A tyrosine at the end of a helix is the landmark of this site on CheX, a chemotaxis protein from Bacilli bacterium. Beside it lies a patch of methionine, isoleucine and phenylalanine side chains. From there the site runs along a largely polar helix face to a short strand and a pair of prolines.

Target sequence: MSGSPITALLNSVLTSIHELVTIETEKPITIQAPLVQTDYGVLVGLVGAVKGRLFILGEIGVFVQAGVAMYGMEISGEMLESFVGEFGNSVAGHTATRLYNLGISIDITPPTTMQGQVKLGGFATAIQVPFRMLNGSQGQLVLAVEEANVEA

Starting binder sequence: SRERRRARRELKEAVKEFRRMYEEARRRGESPSQLQPPRLPPEVVRAMSEKDFIIYFRARQALRHSLKTLLELERELE

Here is the predicted structure of the unmutated complex.
């Protein structure tokens, strides 16, 4: 069991995404003043005992493979955008439930999807977890935590 | 098709259930962020039209965030 809210959050996010899809993760790293470039992604805000932002970013193939894993279908176009939003919402929602069971109460914001070449900046530090899907597509989790507050 | 009509019927019922779940959580003073939307079987989801598919995932997202959106989606299905 983690002793810090940030570690609990990271582990909860990792467990939540692993419940939905099979990924191979690399070691988490802390990045400073990050400027991250991605093709596709989803952002979900975190509020409450932890304040921050959860990003799931990667090649479009990450999200296409998630659709195949969860529904047995190749999702594209506007359907893919809708699915990506729900994918982010599901990972964050499961995370919120896990944190609640650990005594850490958060709410999540509606997801924001991103597509096209996107550069992310404007946060001082973040935790980055690179990952790879079974189809070889590469993605990353990015967790930009602004405040973490756990009361006994 | 027959499968598409069934899928739309099941979608209508799912959106109503999502609305009821949201309303009940609010009545109990509970955060909707904790709600887990029940999944329709994958074969039902695969049978949906593109519009219904988009409505389904919008509804799943809305369950945790917005009663207003659930009501709007329910009207779109009528």
């Amino acid at each position: 069991m983690s002793g810090s809210p940030i570690t609990a959050l990271l582990n909860s996010v990792l467990t939540s995404i692993h419940e939905l899809v099979t990924i191979e993760t690399e070691k988490p790293i802390t990045i400073q003043a990050p400027l991250v470039q991605t093709d596709y992604g989803v952002l979900v805000g975190l509020v409450g005992a932890v304040k921050g932002r959860l990003f799931i970013l990667g090649e479009i193939g990450v999200f296409v493979q998630a659709g195949v894993a969860m529904y047995g279908m190749e999702i594209s176009g506007e359907m893919l955008e809708s699915f990506v939003g729900e994918f982010g919402n599901s990972v964050a929602g499961h995370t919120a439930t896990r944190l609640y069971n650990l005594g850490i109460s958060i709410d999540i914001t509606p997801p924001t999807t991103m597509q096209g070449q996107v550069k992310l900046g404007g946060f001082a530090t973040a935790i980055q977890v690179p990952f790879r899907m079974l189809n070889g597509s590469q993605g990353q989790l990015v967790l930009a935590v602004e405040e973490a507050n756990v009361e006994a | 098709s027959r499968e598409r009509r069934r899928a739309r019927r099941e979608l209508k019922e799912a959106v109503k259930e999502f609305r009821r779940m949201y309303e009940e959580a609010r009545r109990r003073g509970e955060s909707p962020s904790q709600l887990q939307p029940p999944r329709l079987p994958p074969e039902v989801v695969r049978a949906m039209s593109e519009k219904d598919f988009i409505i389904y995932f919008r509804a799943r997202q809305a369950l945790r965030h917005s009663l207003k959106t659930l009501l709007e989606l329910e009207r779109e299905l009528e």

The 78-residue minibinder lays its third helix along this surface. Its second helix meets the landmark, Tyr71, and the loop before that helix reaches the target's Asp107 and Tyr100. All the complexes described here are models, and every outcome is predicted from them rather than measured. Each mutant is compared with the parent, the best design up to that point, and all substitutions are in the binder.

## Mutant 1: Q61Y/H65Q

Q61Y/H65Q, in the third helix, comes out behind in the prediction. Gln61 hydrogen-bonds to the backbone of target Ser82 and lies against Gly85 and Glu86, and tyrosine gives up these contacts while staying near Asn89 and the prolines. Gln65 still bonds to the target strand but lacks histidine's bond to Asn89. Either loss of polar anchoring could be responsible.

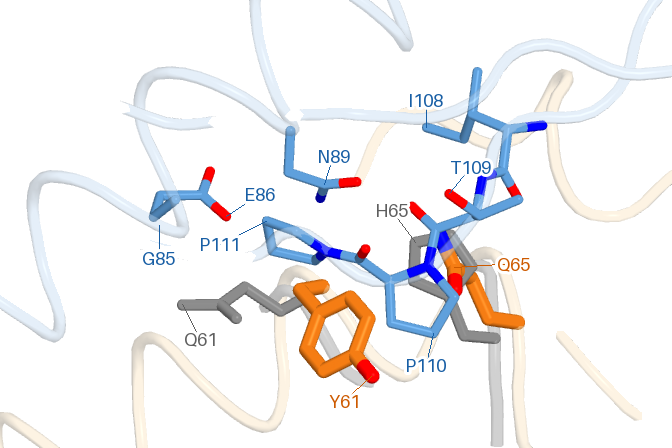
Q61Y/H65Q near target Glu86, Asn89, Ile108 and Pro111, with old side chains in gray, new ones in orange and target residues in blue. These views use one predicted model apiece and draw its polar contacts as dashes; a bond that most other predictions lack is treated as absent in the text.

## Mutant 2: S33G/Q36M

The loop substitutions S33G/Q36M leave the prediction about level. Glycine drops serine's hydrogen bonds to target Asp107 and the Ile108 backbone. Methionine rests against target His94 in place of glutamine's bonds to His94 and Thr97. Binder Arg39 gains a bond to the backbone of target Met70, so the lost bonds may be either minor or offset.

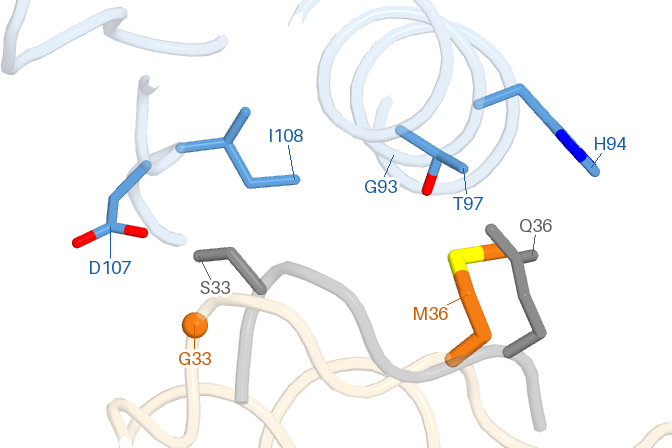
S33G/Q36M beside target His94, Thr97, Asp107 and Ile108.

## Mutant 3: F53Y

For F53Y, in the third helix, the predicted effect is negative. Tyrosine touches the same target residues as phenylalanine, Met73, Ile75 and Met79, so the contacts alone do not explain it. Plausibly the added hydroxyl is unwelcome in this greasy patch, where it finds no bonding partner.

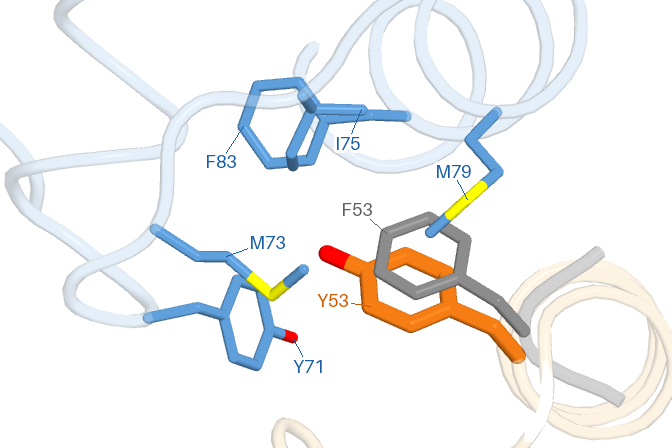
F53Y among target Met73, Ile75, Met79 and Phe83.

## Mutant 4: F53S/R60H

With F53S/R60H, both in the third helix, the design falls behind in the prediction. Serine bonds to the backbone of target Tyr71 but is too small to cover Ile75 and Met79. His60 also bonds to Tyr71, abandoning arginine's salt bridge with target Glu86, and the whole binder shifts. The new bonds seem a poor exchange for nonpolar burial and a charge pair.

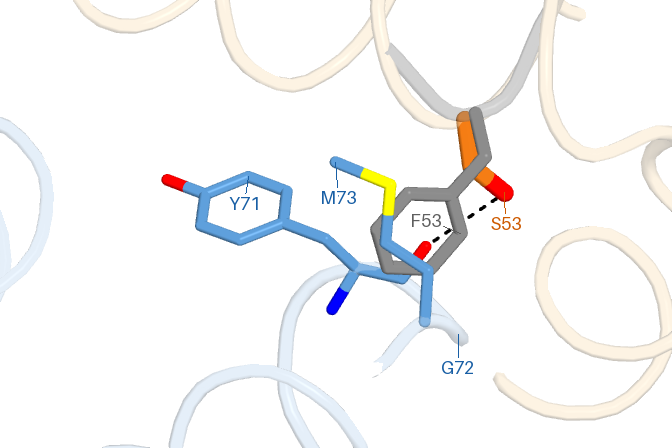
F53S near target Tyr71, Gly72 and Met73, with the old binder laid onto the new pose.

## Mutant 5: F57Y

F57Y, midway along the third helix, has a strongly negative predicted effect. The ring keeps its target neighbours, Tyr71, Ser82, Phe83 and Glu86, and even adds a hydrogen bond to Tyr71. Nothing in the contacts signals a penalty, but the space may be too snug for a hydroxyl.

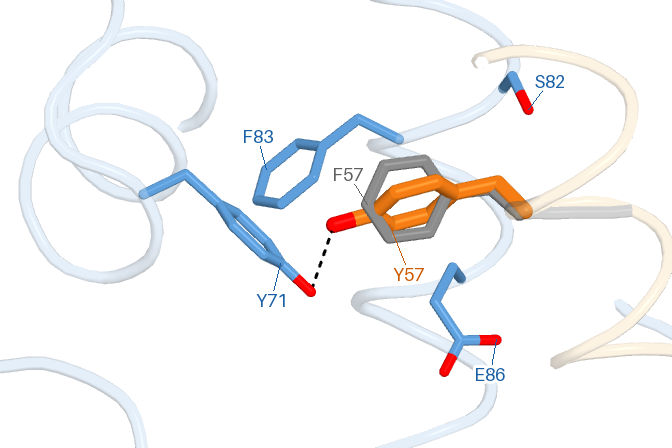
F57Y surrounded by target Tyr71, Ser82, Phe83 and Glu86.

## Mutant 6: S33G

On its own, the loop substitution S33G is neutral in the prediction. The bonds to target Asp107 and Ile108 disappear again, leaving glycine only grazing Asp107, and binder Gln61 and Arg64 lose some packing. Bonds at the rim of a site compete with water, which may be why these count for little.

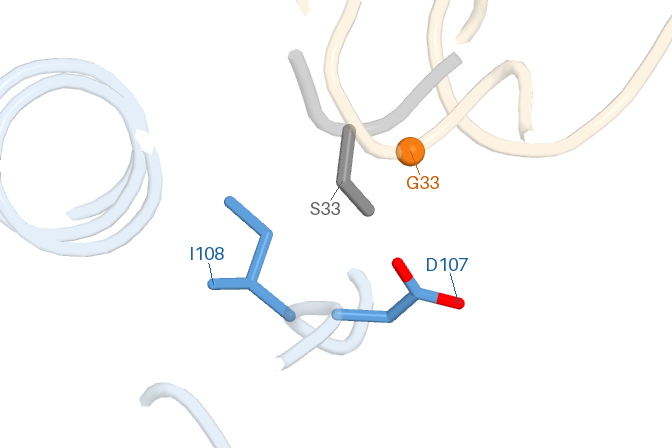
S33G next to target Asp107 and Ile108.

## Mutant 7: Q61H/R64N

Q61H/R64N, a turn apart on the third helix, comes out far behind in the prediction. In the parent, Gln61 bonds to the backbone of target Ser82 and Arg64 lies over target Gly93. The mutant cannot be placed reliably on the target, so its contacts are unknown and neither substitution can be singled out.

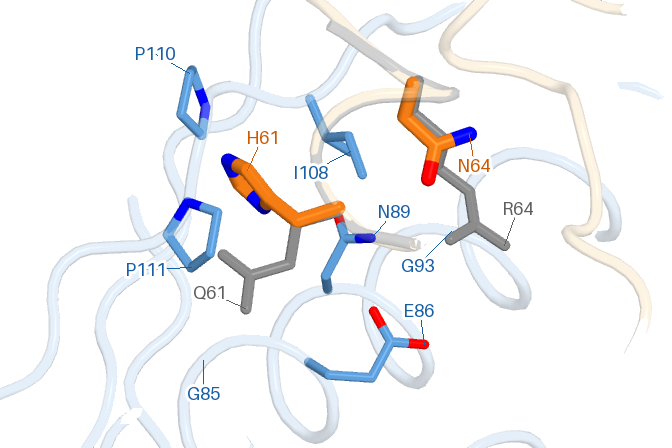
Q61H/R64N laid onto the parent's pose, near target Glu86, Asn89, Gly93 and Pro111.

## Mutant 8: Q34T

The predicted effect of Q34T, in the loop, is positive. Glutamine leans on target Tyr100, whereas threonine settles against Ala96 and Thr97, with its backbone hydrogen-bonding to Thr97. Binder Arg39 also picks up the bond to target Met70. A less polar side chain appears to suit this part of the target helix, and the mutant becomes the parent.

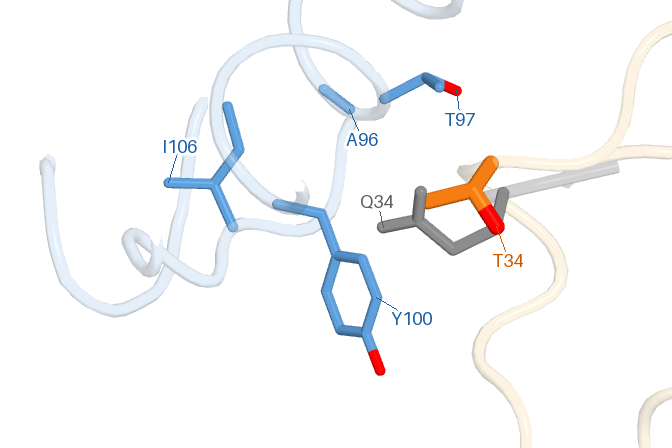
Q34T beside target Ala96, Thr97 and Tyr100.

## Mutant 9: Q36S/R64Q

Q36S/R64Q, spanning the loop and third helix, lands far behind in the prediction. Serine is too short to maintain glutamine's contact with target His94. Gln64 bonds to target Asn89 instead of covering Gly93, while binder Arg39 and Ile54 lose contacts too. Lost reach at either substituted position could contribute.

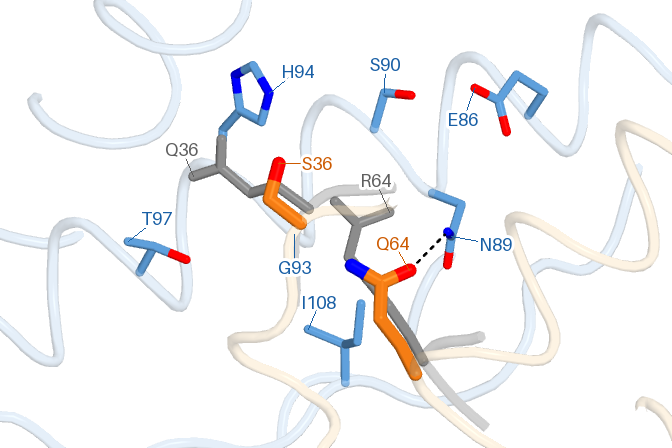
Q36S/R64Q near target Asn89, Gly93, His94 and Thr97.

## Mutant 10: R60F/Q61G

For the third-helix neighbours R60F/Q61G, the predicted effect is heavily negative. Neither new residue holds a lasting contact with the target. Gone are the salt bridge to target Glu86 and glutamine's bonding and packing from Ser82 to Pro111. Phenylalanine offers an acid no charge partner, and glycine may also loosen the helix.

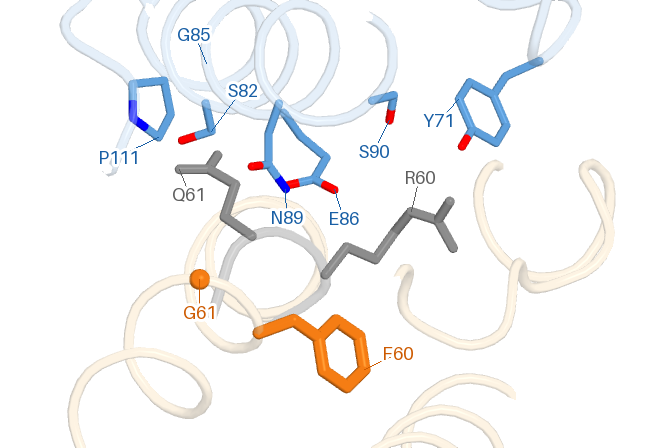
R60F/Q61G facing target Ser82, Glu86, Asn89 and Pro111.

## Mutant 11: T34L/E78A

T34L/E78A, in the loop and at the binder's C-terminus, comes out ahead in the prediction. Leucine gives up the backbone bond to target Thr97 but spans Ala96, Thr97 and Tyr100, combining the surfaces that glutamine and threonine reach separately. The binder's residue 78, distinct from the target's Glu78, stays off the interface in both forms. Leucine's packing is the likelier cause, though it is not tested alone. Both substitutions pass into the new parent.

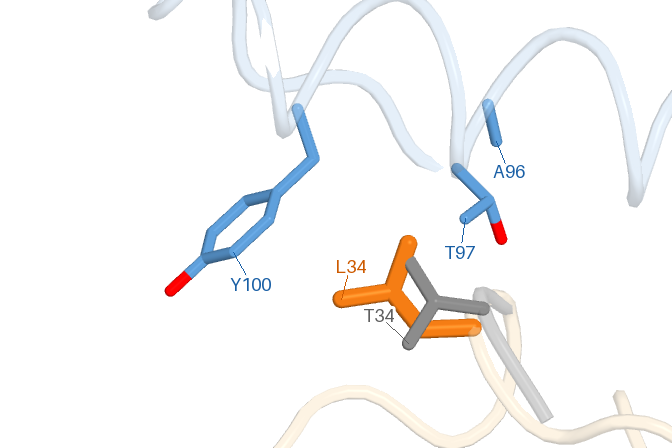
T34L against target Ala96, Thr97 and Tyr100.

## Mutant 12: I54T/R58Q

I54T/R58Q, in the third helix, has a negative predicted effect. Isoleucine fits against target Glu78, Met79 and Ser82, while the smaller, more polar threonine only brushes Ser82. Position 58 loses a contact with Ser82 that is already marginal. Thinner packing at position 54 is the more plausible explanation.

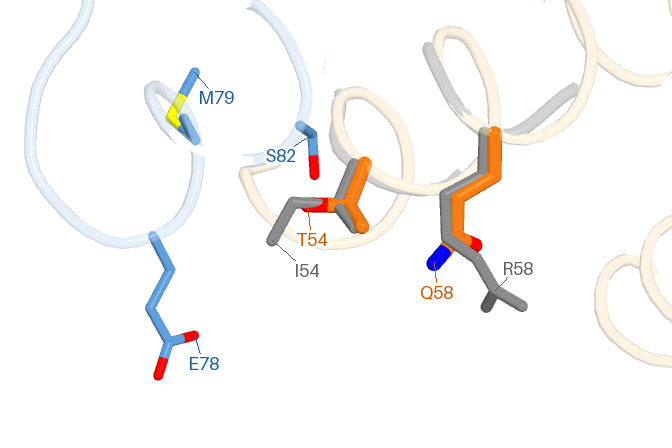
I54T/R58Q near target Glu78, Met79 and Ser82.

## Mutant 13: R64Y

R64Y, late in the third helix, puts the design far behind in the prediction. Tyrosine keeps arginine's contact with target Gly93 and adds Asn89 and Ile108, although binder Gln61 loses a backbone bond to target Glu86. The wider footprint does not explain the result. Arginine's positive charge or flexibility may matter on this helix, which carries acidic residues.

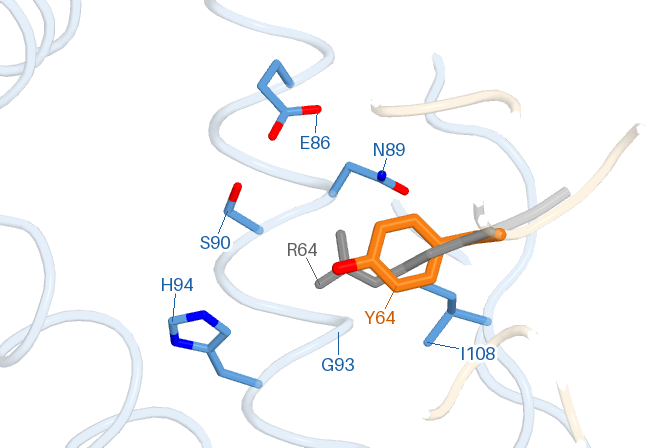
R64Y near target Asn89, Gly93 and Ile108.

## Mutant 14: F57W

The predicted effect of F57W, at the centre of the third helix, is strongly negative. Tryptophan retains phenylalanine's partners and extends to target Ile75 and Met79. However, binder Pro42 and Arg46 lose hold of target Tyr71, and binder Phe53 leaves Ile75. The larger ring seems to crowd its neighbours, consistent with the snug fit suggested by F57Y.

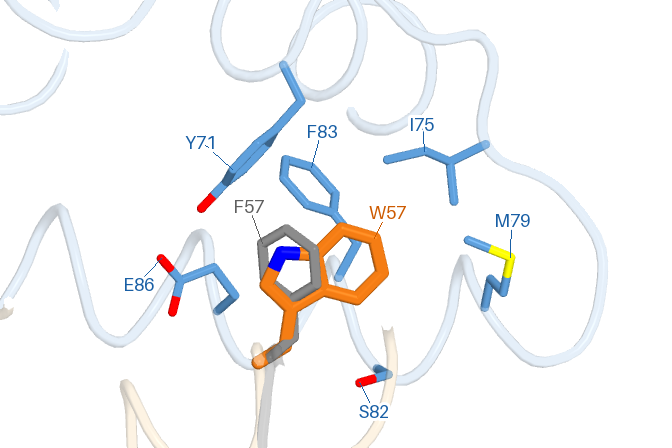
F57W among target Tyr71, Ile75, Met79 and Phe83.

## Mutant 15: R60P

R60P, within the third helix, trails the parent by a wide margin in the prediction. Proline touches target Glu86 but cannot form the salt bridge, which binder Arg64 takes over. Binder Ser33 and Leu34 also lose contacts. Since proline tends to distort helices, the cost may reflect backbone strain as well as the missing charge.

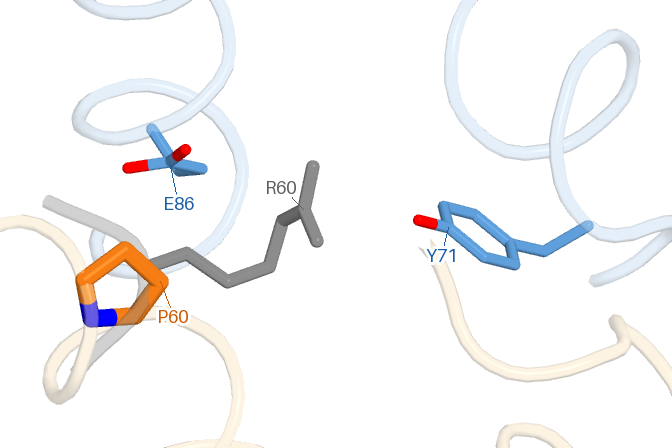
R60P near target Tyr71 and Glu86.

## Mutant 16: R39A/R64E

With R39A/R64E, in the loop and third helix, the predicted effect is sharply negative. Alanine cannot make arginine's bond to the backbone of target Met70. Glu64 trades contact with target Gly93 for a bond to Asn89 and brings negative charge toward the helix carrying Glu86. This fits a preference for arginine at 64, though the loss at 39 may share the blame.

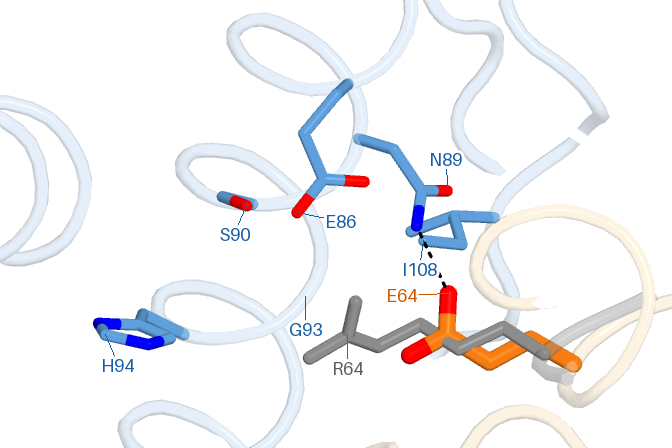
R64E near target Glu86, Asn89 and Gly93.

## Mutant 17: F53L

F53L, in the third helix, comes out about even in the prediction. Leucine keeps target Met73 and Met79 but lets go of Ile75 and Phe83. Binder Phe57 now reaches Ile75, and binder Tyr56 meets target Tyr71. Nonpolar character appears to matter more here than an aromatic ring. With no gain, the parent keeps Phe53.

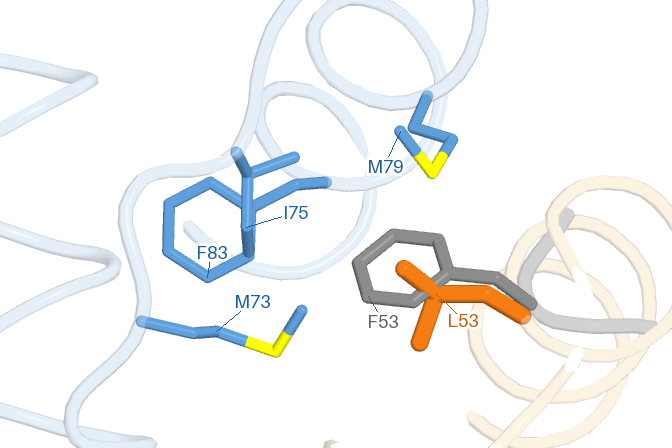
F53L among target Met73, Ile75, Met79 and Phe83.

## Mutant 18: R39W/R46S

R39W/R46S, in the loop and second helix, ends up far behind in the prediction. The arginines bond to the target backbone at Met70 and Tyr71, respectively, and both bonds vanish. Tryptophan lies against those residues instead, serine scarcely reaches target Met73, and binder Pro42 slips off Tyr71. Exposed carbonyls at a helix end probably favor a long hydrogen-bond donor over added bulk.

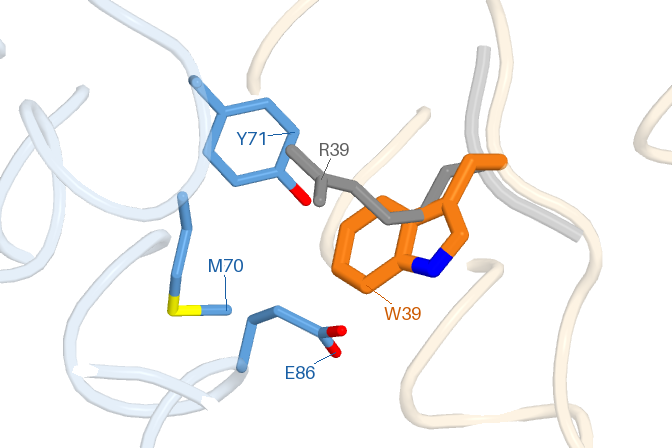
R39W beside target Met70 and Tyr71.

## Mutant 19: F53Y

Repeated in the current parent, the third-helix substitution F53Y has a strongly negative predicted effect. This time the ring keeps target Met73 and Met79 but loses Ile75 and Phe83, and binder Pro42 leaves target Tyr71. Leucine sheds the same contacts at position 53 with no apparent cost, which points to the hydroxyl as the likely problem.

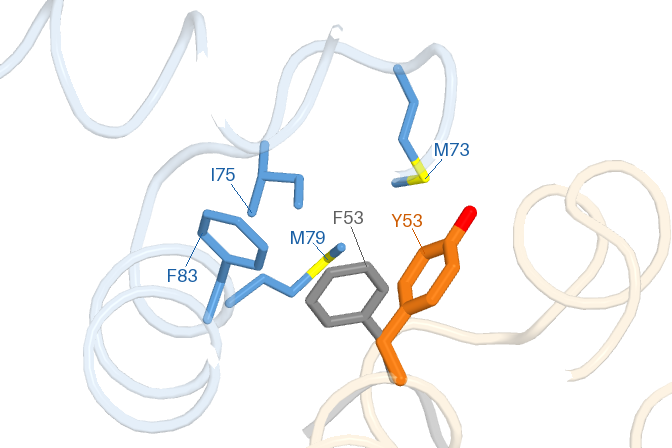
F53Y in the later parent, near target Met73, Ile75, Met79 and Phe83.

## The resulting design

The best design overall is mutant 11, which differs from the start by Q34L/E78A. It comes out far ahead of the starting binder in the prediction, and its interface is modelled with confidence.

Final binder sequence: SRERRRARRELKEAVKEFRRMYEEARRRGESPSLLQPPRLPPEVVRAMSEKDFIIYFRARQALRHSLKTLLELERELA

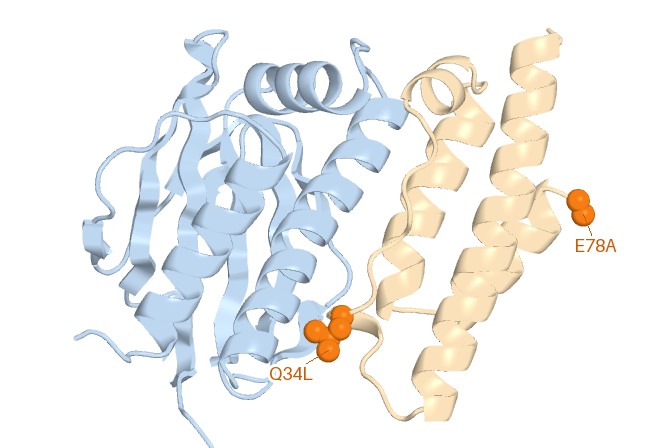
The whole final complex, with the target in pale blue, the binder in pale orange and the side chains that differ from the start as orange spheres.

## What this target wants

The predictions favor a close-fitting nonpolar core against the target's Tyr71, Met73, Ile75, Met79 and Phe83. Binder position 57 is best left as phenylalanine, since both tyrosine and tryptophan are costly. Position 53 accepts phenylalanine or leucine, but disfavors tyrosine. Isoleucine appears preferable to threonine at 54.

Around that core, they favor long polar side chains: binder Arg60 paired with target Glu86, and Arg64 over target Gly93. Binder Gln61 and His65, which bond to the target backbone, are worth keeping, as are Arg39 and Arg46 at the helix end around target Tyr71. The evidence for these last four comes only from double mutants.

The binder's loop offers the most freedom. Position 34 does best as leucine, alongside E78A, covering the target's Ala96, Thr97 and Tyr100. Position 33 tolerates glycine, and with it methionine at 36.

The predictions argue against extra hydroxyls or bulk in the core, proline in the third helix, and replacing the interface arginines. An added hydrogen bond or a wider footprint is no assurance of stronger predicted binding, particularly when it displaces contacts the binder already makes.